Scientist: We start with a nanobody against PTS sugar transporter subunit IIA from a Planctomycetota bacterium, with each chain numbered sequentially.

Target: MRLSDLFGRKAFVLDLEATDRKGALRELVEAAKAAYGLTRLPVADVVDAIVAREKIGSTGLGRGVAIPHTKCETVKSVVGAFGRSAQGLDFNAVDGEPVYLLFLILASPAKEEEYMEARRCVAKAVLRPHFVKFARSARTPKEVEELFMEADEAAAPPKSADR

Starting nanobody: QVQLQESGGGLVQAGGSLRLSCVASGRIDDNDLMVWFRQAPGKERKFVAAILDDDIVYAESVKGRFTISRDNAKNTVHLQMNSLKPEDTAVYYCHSVSASDWGSYWGKGTQVTVSS

Structure prediction before any mutation:
């Protein structure tokens, strides 16, 4: 699975306006809905499901990154939206720091393996040296897309762990 | 539910070495994100090292001195700490993010004290 395919530039929100977690998630879910033509996506219900999941255990991994995610019956595949908050958001991240980068993942309940791979794909990308720094400082959607493509090229075989 | 237990902490002189272990009560494998954090007194918890599959990242302050590794057969993650400095003094925490449900699990920590 490629980071640049999961998070296409049509689903970037590089300047999230919300100042709180729920508002930021709503902006991202709306962006995903628009980007992927998900006309039946129940935005409020999806946001509520993500917030409920976050309360069980934050998806804020530390180092300014969160991977908010949920399953949704009206999604037929696995789709992503990438958001950035310059001011940072309180996501109750594991290191107590604000979250600046949000990788939203929405998945069909029928796509469990692909859903797991999407979260793993993001986790591997954010472990790369300088990835978080460059994602935060990118000035254009194209620069973000190029960063994601570079992460994909670095992750490309010689092997896949899940073959 | 995964329970994590750290061990191997202690008192060591600057320049010395310690090897920390984190044993999981449930199975862990290459798909799980395993992280070491540390927390000095009165400070925020700080990232030290992470391993996911064959990808490894270190905090700049420990790069070249610390080595993270994983032994899936023993459900164990290690942190080899060499050339220890007084600035490395902290409680070291093992953290796991499960691939299957993205569950976040923490150990209770092990104290490392580096004397000058």
């Amino acid at each position: 699975m490629r980071l640049s395919d999961l998070f296409g530039r049509k689903a970037f929100v590089l300047d999230l306006e919300a100042t709180d977690r729920k508002g930021a998630l709503r902006e991202l879910v709306e962006a995903a809905k628009a980007a992927y033509g998900l006309t039946r996506l129940p935005v409020a219900d999806v946001v509520d499901a993500i917030v409920a999941r976050e309360k069980i255990g934050s998806t804020g991994l530390g180092r300014g990154v969160a991977i908010p995610h949920t399953k949704c019956e009206t999604v037929k595949s696995v789709v992503g939206a990438f958001g950035r908050s310059a001011q940072g958001l309180d996501f109750n991240a594991v290191d107590g720091e604000p979250v600046y980068l949000l990788f939203l993942i929405l998945a069909s309940p029928a796509k469990e393996e692909e859903y797991m791979e999407a979260r793993r794909c993001v986790a591997k990308a954010v472990l790369r040296p300088h990835f978080v720094k460059f994602a935060r400082s990118a000035r254009t959607p194209k620069e973000v897309e190029e960063l994601f493509m570079e992460a994909d090229e670095a992750a490309a075989p010689p092997k896949s762990a899940d073959r | 539910q995964v329970q994590l237990q750290e061990s191997g902490g202690g008192l060591v002189q600057a320049g010395g070495s310690l090897r920390l272990s984190c044993v999981a009560s449930g199975r862990i494998d290459d798909n799980d994100l395993m992280v070491w954090f540390r927390q000095a007194p009165g400070k925020e918890r700080k990232f030290v090292a992470a391993i996911l599959d064959d990808d490894i990242v270190y905090a700049e302050s420990v790069k070249g001195r610390f080595t993270i590794s994983r032994d899936n057969a023993k459900n164990t993650v290690h942190l080899q700490m060499n050339s220890l400095k007084p600035e490395d003094t902290a409680v070291y925490y093992c953290h796991s993010v499960s691939a299957s449900d993205w569950g976040s699990y923490w150990g209770k920590g092990t104290q490392v004290t580096v004397s000058s």

How does it sit?

Colleague: Every structure and every gain, loss or tie here is computed, not measured. The binder's CDR2 lies against a target helix carrying Arg120, Ala123, Lys124 and Leu127. CDR3 reaches the target's Arg119 and nearby loops, while the framework rests on the target's Arg63 and Val94.

Scientist: Is binding predicted to be worse with the binder's leucine 52 to phenylalanine and aspartate 53 to asparagine?

Colleague: Yes, far worse. In CDR2, Leu52 packs against the target's Ala123, Lys124 and Leu127, and Asp53 forms salt bridges with Arg120 and Lys124. The variant has no reliable pose, and either the added bulk or the lost charge could be responsible.

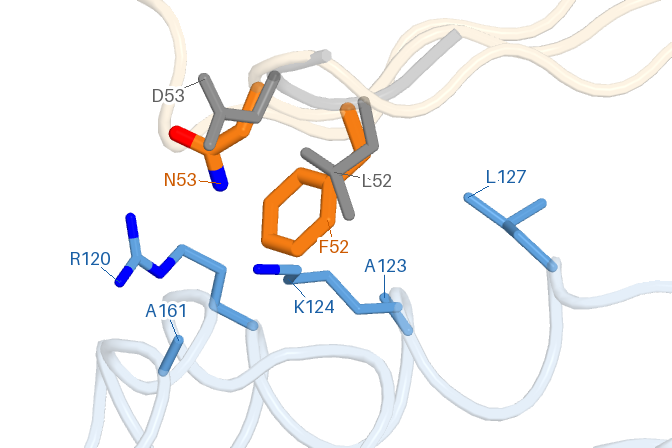
Leucine 52 to phenylalanine and aspartate 53 to asparagine near Arg120 and Lys124, with old side chains gray, new ones orange and target residues blue. In every panel, a dashed line is a polar contact in that particular model; a bond that most other predictions lack is treated as absent in the text.

Scientist: Where does aspartate 53 to valine land relative to the incumbent, our best design so far?

Colleague: Far below it in the predictions, with no trustworthy pose. Valine cannot pair with the target's Arg120 and Lys124, which suggests the negative charge matters.

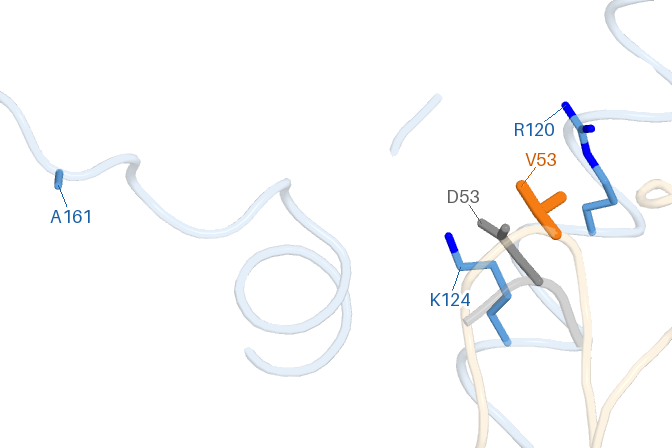
Aspartate 53 to valine, with the target's Arg120 and Lys124.

Scientist: What would you expect aspartate 55 to tyrosine to do to binding?

Colleague: Probably weaken it greatly. This CDR2 aspartate also pairs with the target's Lys124. Tyrosine removes that charge, and the starting design may depend on it, since its placement becomes uncertain.

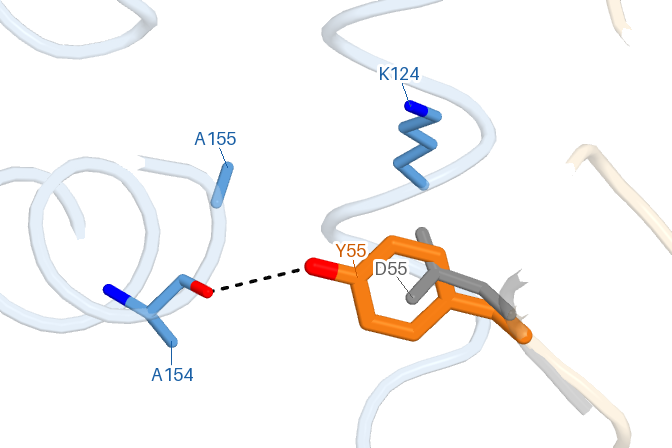
Aspartate 55 to tyrosine, with the target's Lys124, Ala154 and Ala155.

Scientist: What does aspartate 53 to phenylalanine do to affinity?

Colleague: It sharply reduces predicted affinity, leaving no dependable pose. Like valine, an aromatic ring seems a poor substitute for a carboxylate facing the target's Arg120 and Lys124.

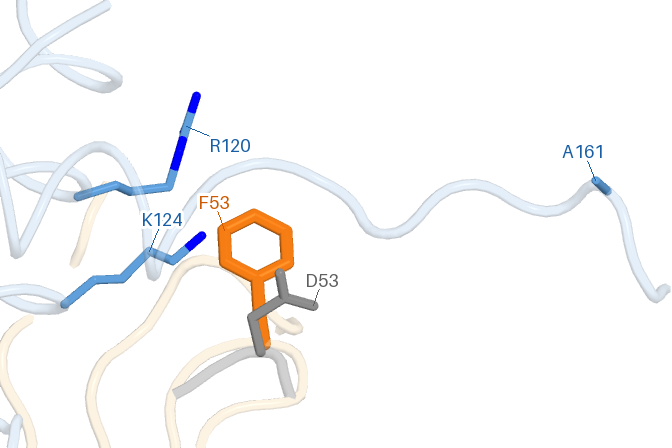
Aspartate 53 to phenylalanine, with the target's Arg120 and Lys124.

Scientist: Rate aspartate 55 to tryptophan with histidine 95 to leucine: helps, hurts or neutral?

Colleague: The pair is predicted to hurt badly. It removes a salt bridge to the target's Lys124 and replaces a CDR3 histidine that only grazes the target's Val94. No convincing pose emerges, and the edits' effects cannot be separated.

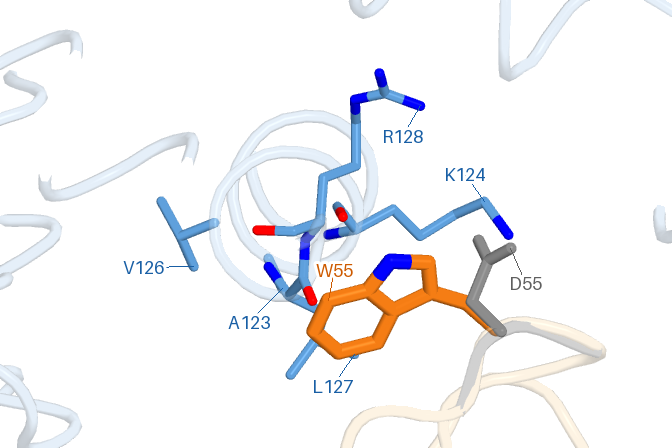
Aspartate 55 to tryptophan near the target's Lys124 and Leu127, with the variant laid onto the earlier design's pose.

Scientist: Is the nanobody a worse binder after serine 104 to methionine?

Colleague: Yes, it is modelled as worse. This CDR3 serine has no lasting contact, whereas methionine packs on the target's Ser58 and Thr59. The binder's Trp102 also loses touch with Ala123, but the contacts don't clearly explain the drop.

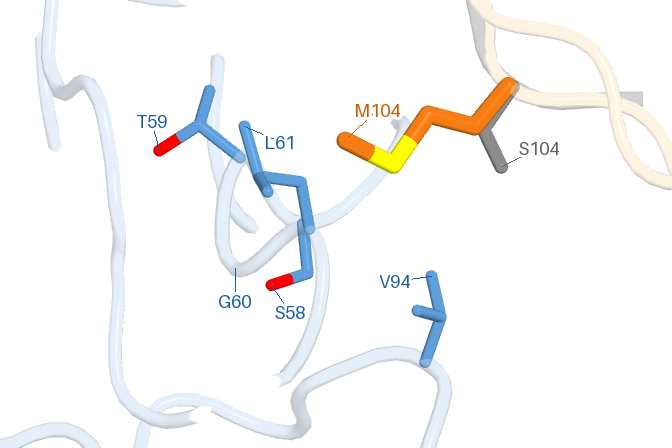
Serine 104 to methionine, with the target's Ser58, Thr59 and Leu61.

Scientist: Where does leucine 52 to histidine land?

Colleague: Far below the incumbent, as computed, without a settled pose. A polar ring probably fits poorly where leucine meets the target's Ala123, Leu127 and the hydrocarbon stem of Lys124.

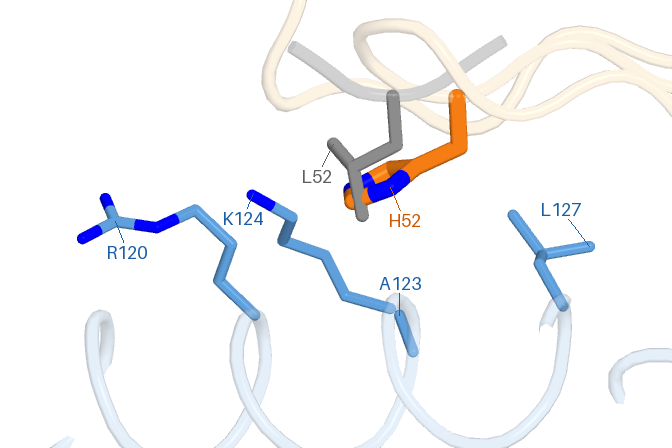
Leucine 52 to histidine, with the target's Ala123, Lys124 and Leu127.

Scientist: What should alanine 99 to isoleucine do to binding?

Colleague: It is expected to strengthen it. In CDR3, alanine touches the target's Met116. Isoleucine instead lies against Arg119 and Arg120, with a backbone hydrogen bond to Arg119, while the binder's Trp102 trades packing on Ala123 for Arg53. The larger side chain plausibly covers the arginines' nonpolar stems. This becomes the incumbent.

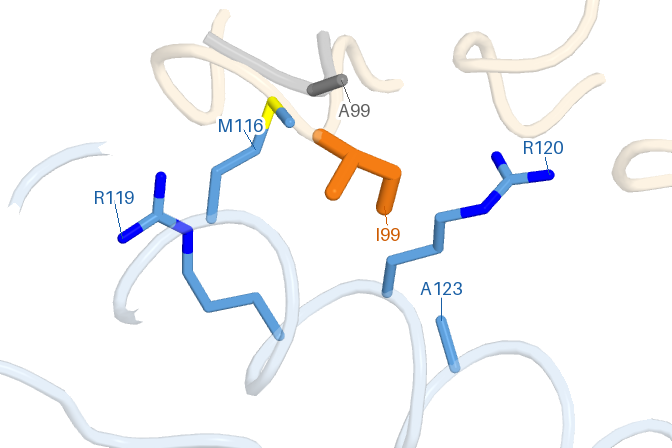
Alanine 99 to isoleucine, with the target's Met116, Arg119 and Arg120.

Scientist: How does leucine 52 to asparagine affect affinity?

Colleague: Predicted affinity falls steeply, and the pose is unresolved. Asparagine is near leucine's size, so losing nonpolar contact with the target's Ala123 and Lys124 is the likelier cause.

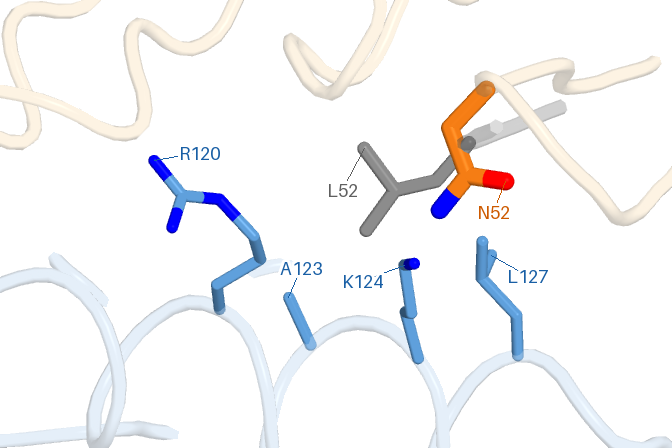
Leucine 52 to asparagine, with the target's Ala123 and Lys124.

Scientist: Does tryptophan 102 to tyrosine help, hurt or do neither?

Colleague: It hurts severely in the predictions. This CDR3 tryptophan nestles among the target's Arg53, Thr59, Leu61, Ile67, His69 and Arg119. Tyrosine gives no credible pose, perhaps because its smaller ring cannot span that pocket.

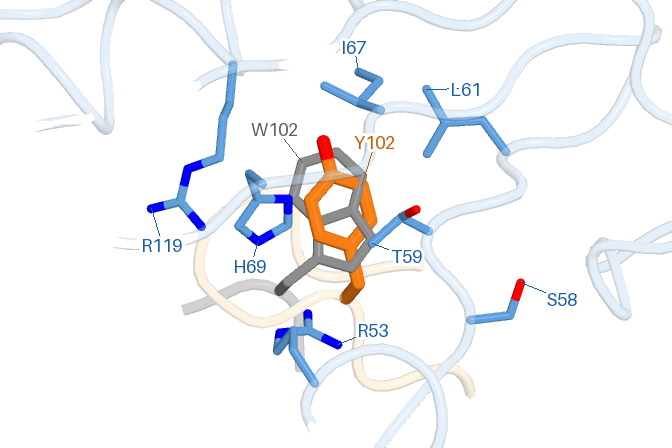
Tryptophan 102 to tyrosine, with the target's Thr59, Leu61, Ile67, His69 and Arg119.

Scientist: Is binding worse with serine 100 to arginine and aspartate 101 to threonine?

Colleague: No, it is predicted to be better. Arginine keeps serine's backbone hydrogen bond to the target's Arg119 and adds packing on Met116. Position 101 only brushes the target's Arg53 either way, and the binder's Trp102 loses its backbone bond to that arginine. The added packing may help, but neither edit is tested alone. Both carry forward.

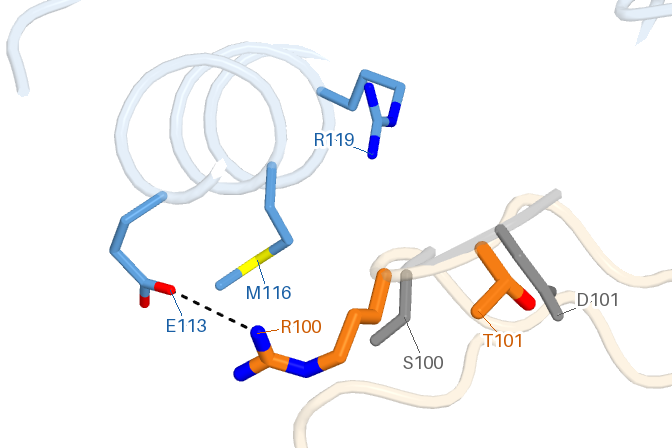
Serine 100 to arginine and aspartate 101 to threonine, with the target's Glu113, Met116 and Arg119.

Scientist: Where does valine 57 to leucine land?

Colleague: Above the incumbent in the predictions, so it is kept. Both side chains at this CDR2 position pack on the target's Arg63 and Leu127. Leucine may fit more snugly, but the contacts show no difference.

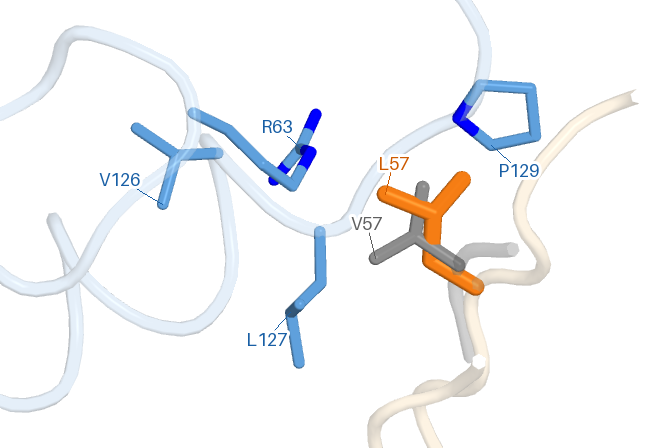
Valine 57 to leucine, with the target's Arg63 and Leu127.

Scientist: What would you expect from tryptophan 102 to valine?

Colleague: Much weaker predicted binding. Valine still touches the target's His69 and Arg119 but loses Thr59, Leu61, Ile67 and Arg53, including the backbone bond to Arg53 that the incumbent has regained. The pocket apparently needs a large side chain.

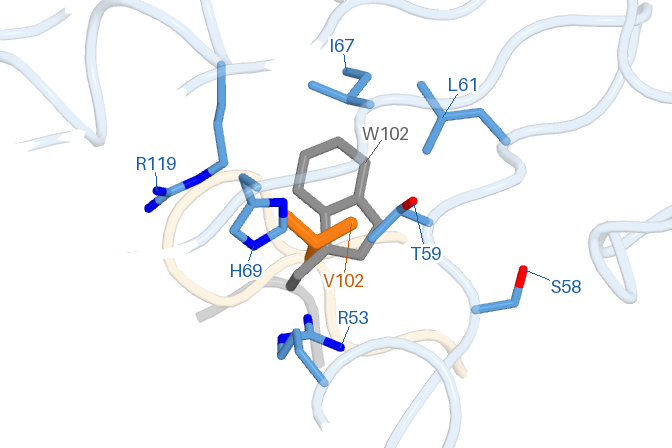
Tryptophan 102 to valine, with the target's Arg53, Leu61, Ile67, His69 and Arg119.

Scientist: What do aspartate 29 to threonine and leucine 57 to alanine do to affinity?

Colleague: They leave computed affinity about the same, so the incumbent stays. Position 29, in CDR1, makes no steady contact either way. Alanine keeps the target's Leu127 but loses Arg63, while the binder's Arg100 gains a salt bridge to Glu113. These changes may offset each other, or bulk at 57 may matter little.

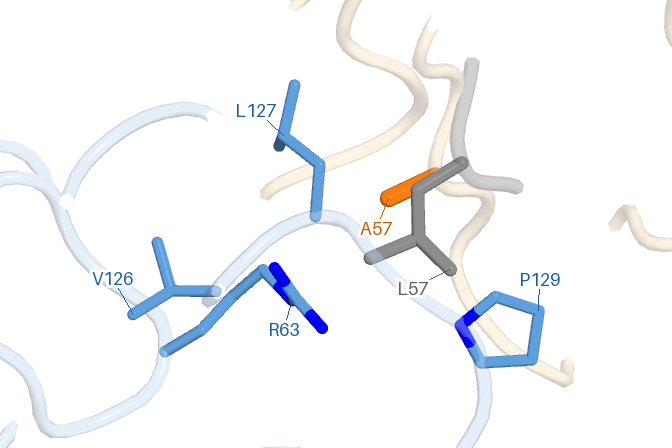
Leucine 57 to alanine, with the target's Arg63 and Leu127.

Scientist: How would you rate leucine 33 to glutamate?

Colleague: It is predicted to hurt. This CDR1 residue swaps packing on the target's Leu127 for a salt bridge to Arg63. The binder's Leu57 loses Arg63, though Asp53 gains packing on Arg120. The new charge pair seemingly doesn't repay the lost nonpolar contact.

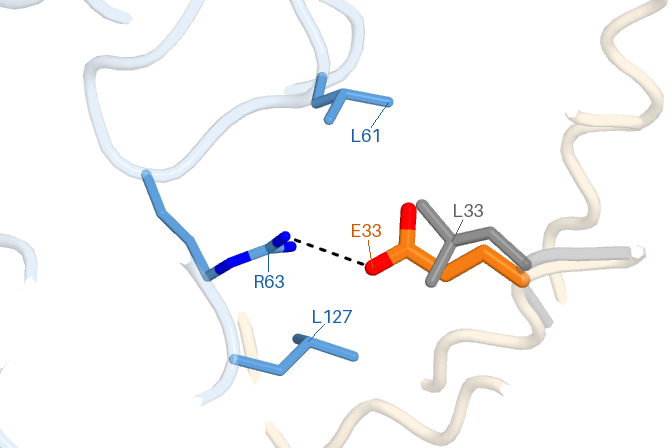
Leucine 33 to glutamate, with the target's Leu61, Arg63 and Leu127.

Scientist: Is the present incumbent a worse binder after aspartate 55 to tyrosine?

Colleague: No, it is modelled as about the same, and the edit is not kept. Positions 54 and 55 both lose their salt bridges to the target's Lys124, but tyrosine packs on Lys124, Leu127 and Arg128, and the binder's Asp53 adds packing on Lys124. This edit was very costly in the starting design, so the intervening edits may have made that charge dispensable.

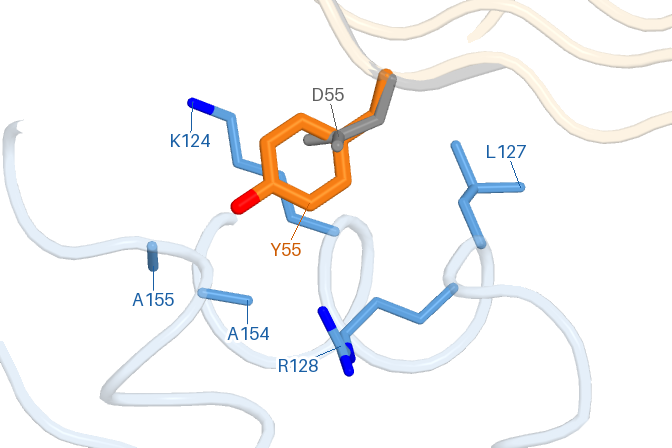
Aspartate 55 to tyrosine, with the target's Lys124, Leu127 and Arg128.

Scientist: Where does aspartate 54 to tyrosine land?

Colleague: On par in the predictions, so the incumbent stands. A CDR2 salt bridge to the target's Lys124 gives way to glancing contact with Lys124, Ala155 and Pro157. The neighboring aspartates probably suffice.

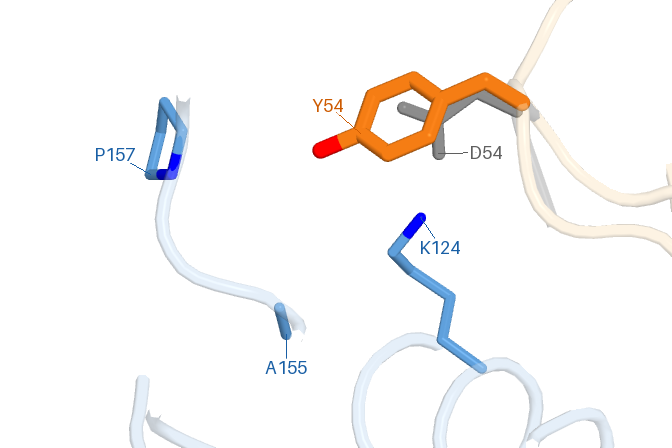
Aspartate 54 to tyrosine, with the target's Lys124, Ala155 and Pro157.

Scientist: What should histidine 95 to threonine with arginine 100 to methionine do to binding?

Colleague: Probably weaken it greatly. Histidine now packs on the target's Val94, and threonine loses that contact. Methionine preserves arginine's contacts with Met116 and Arg119. The binder's Thr101 and Trp102 gain hydrogen bonds to Arg53 and Thr59 respectively, evidently without compensating. Losing the histidine or the positive charge could be responsible.

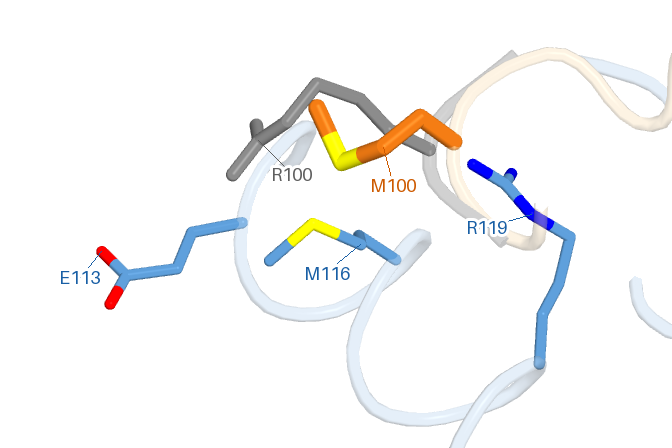
Arginine 100 to methionine, with the target's Glu113, Met116 and Arg119.

Scientist: Which design comes out best overall?

Colleague: The one combining alanine 99 to isoleucine, serine 100 to arginine, aspartate 101 to threonine and valine 57 to leucine. It is predicted to bind far better than the start, with a confidently modelled interface.

Best design: QVQLQESGGGLVQAGGSLRLSCVASGRIDDNDLMVWFRQAPGKERKFVAAILDDDILYAESVKGRFTISRDNAKNTVHLQMNSLKPEDTAVYYCHSVSIRTWGSYWGKGTQVTVSS

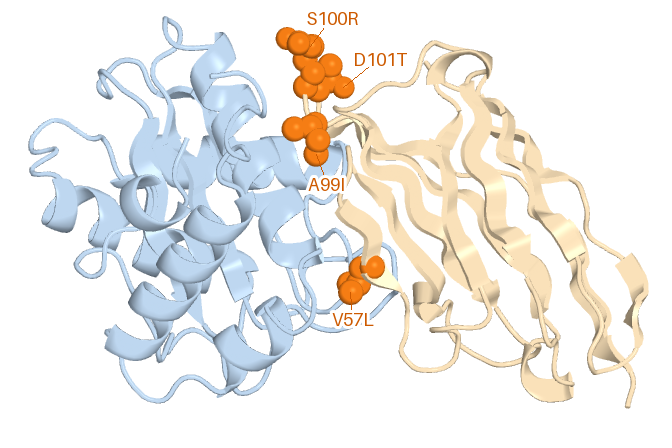
The whole final complex, with the target pale blue, the binder pale orange and side chains that differ from the start as orange spheres.

Scientist: So what does this target want from a binder?

Colleague: The predictions favor tryptophan at binder position 102, filling the pocket around the target's Leu61, Ile67 and His69. They favor aspartate at 53 facing Arg120 and Lys124, leucines at 33, 52 and 57 around Ala123 and Leu127, and isoleucine at 99 along Arg119 and Arg120. Arg100 and Thr101 are supported only as a pair, and His95 is prudent to keep, though never edited alone. In the improved design, either Asp54 or Asp55 can become tyrosine at little predicted cost.

They disfavor smaller side chains at 102, nonpolar ones at 53, polar ones at 52, glutamate at 33 and methionine at 104, even though those last two edits each add a new contact.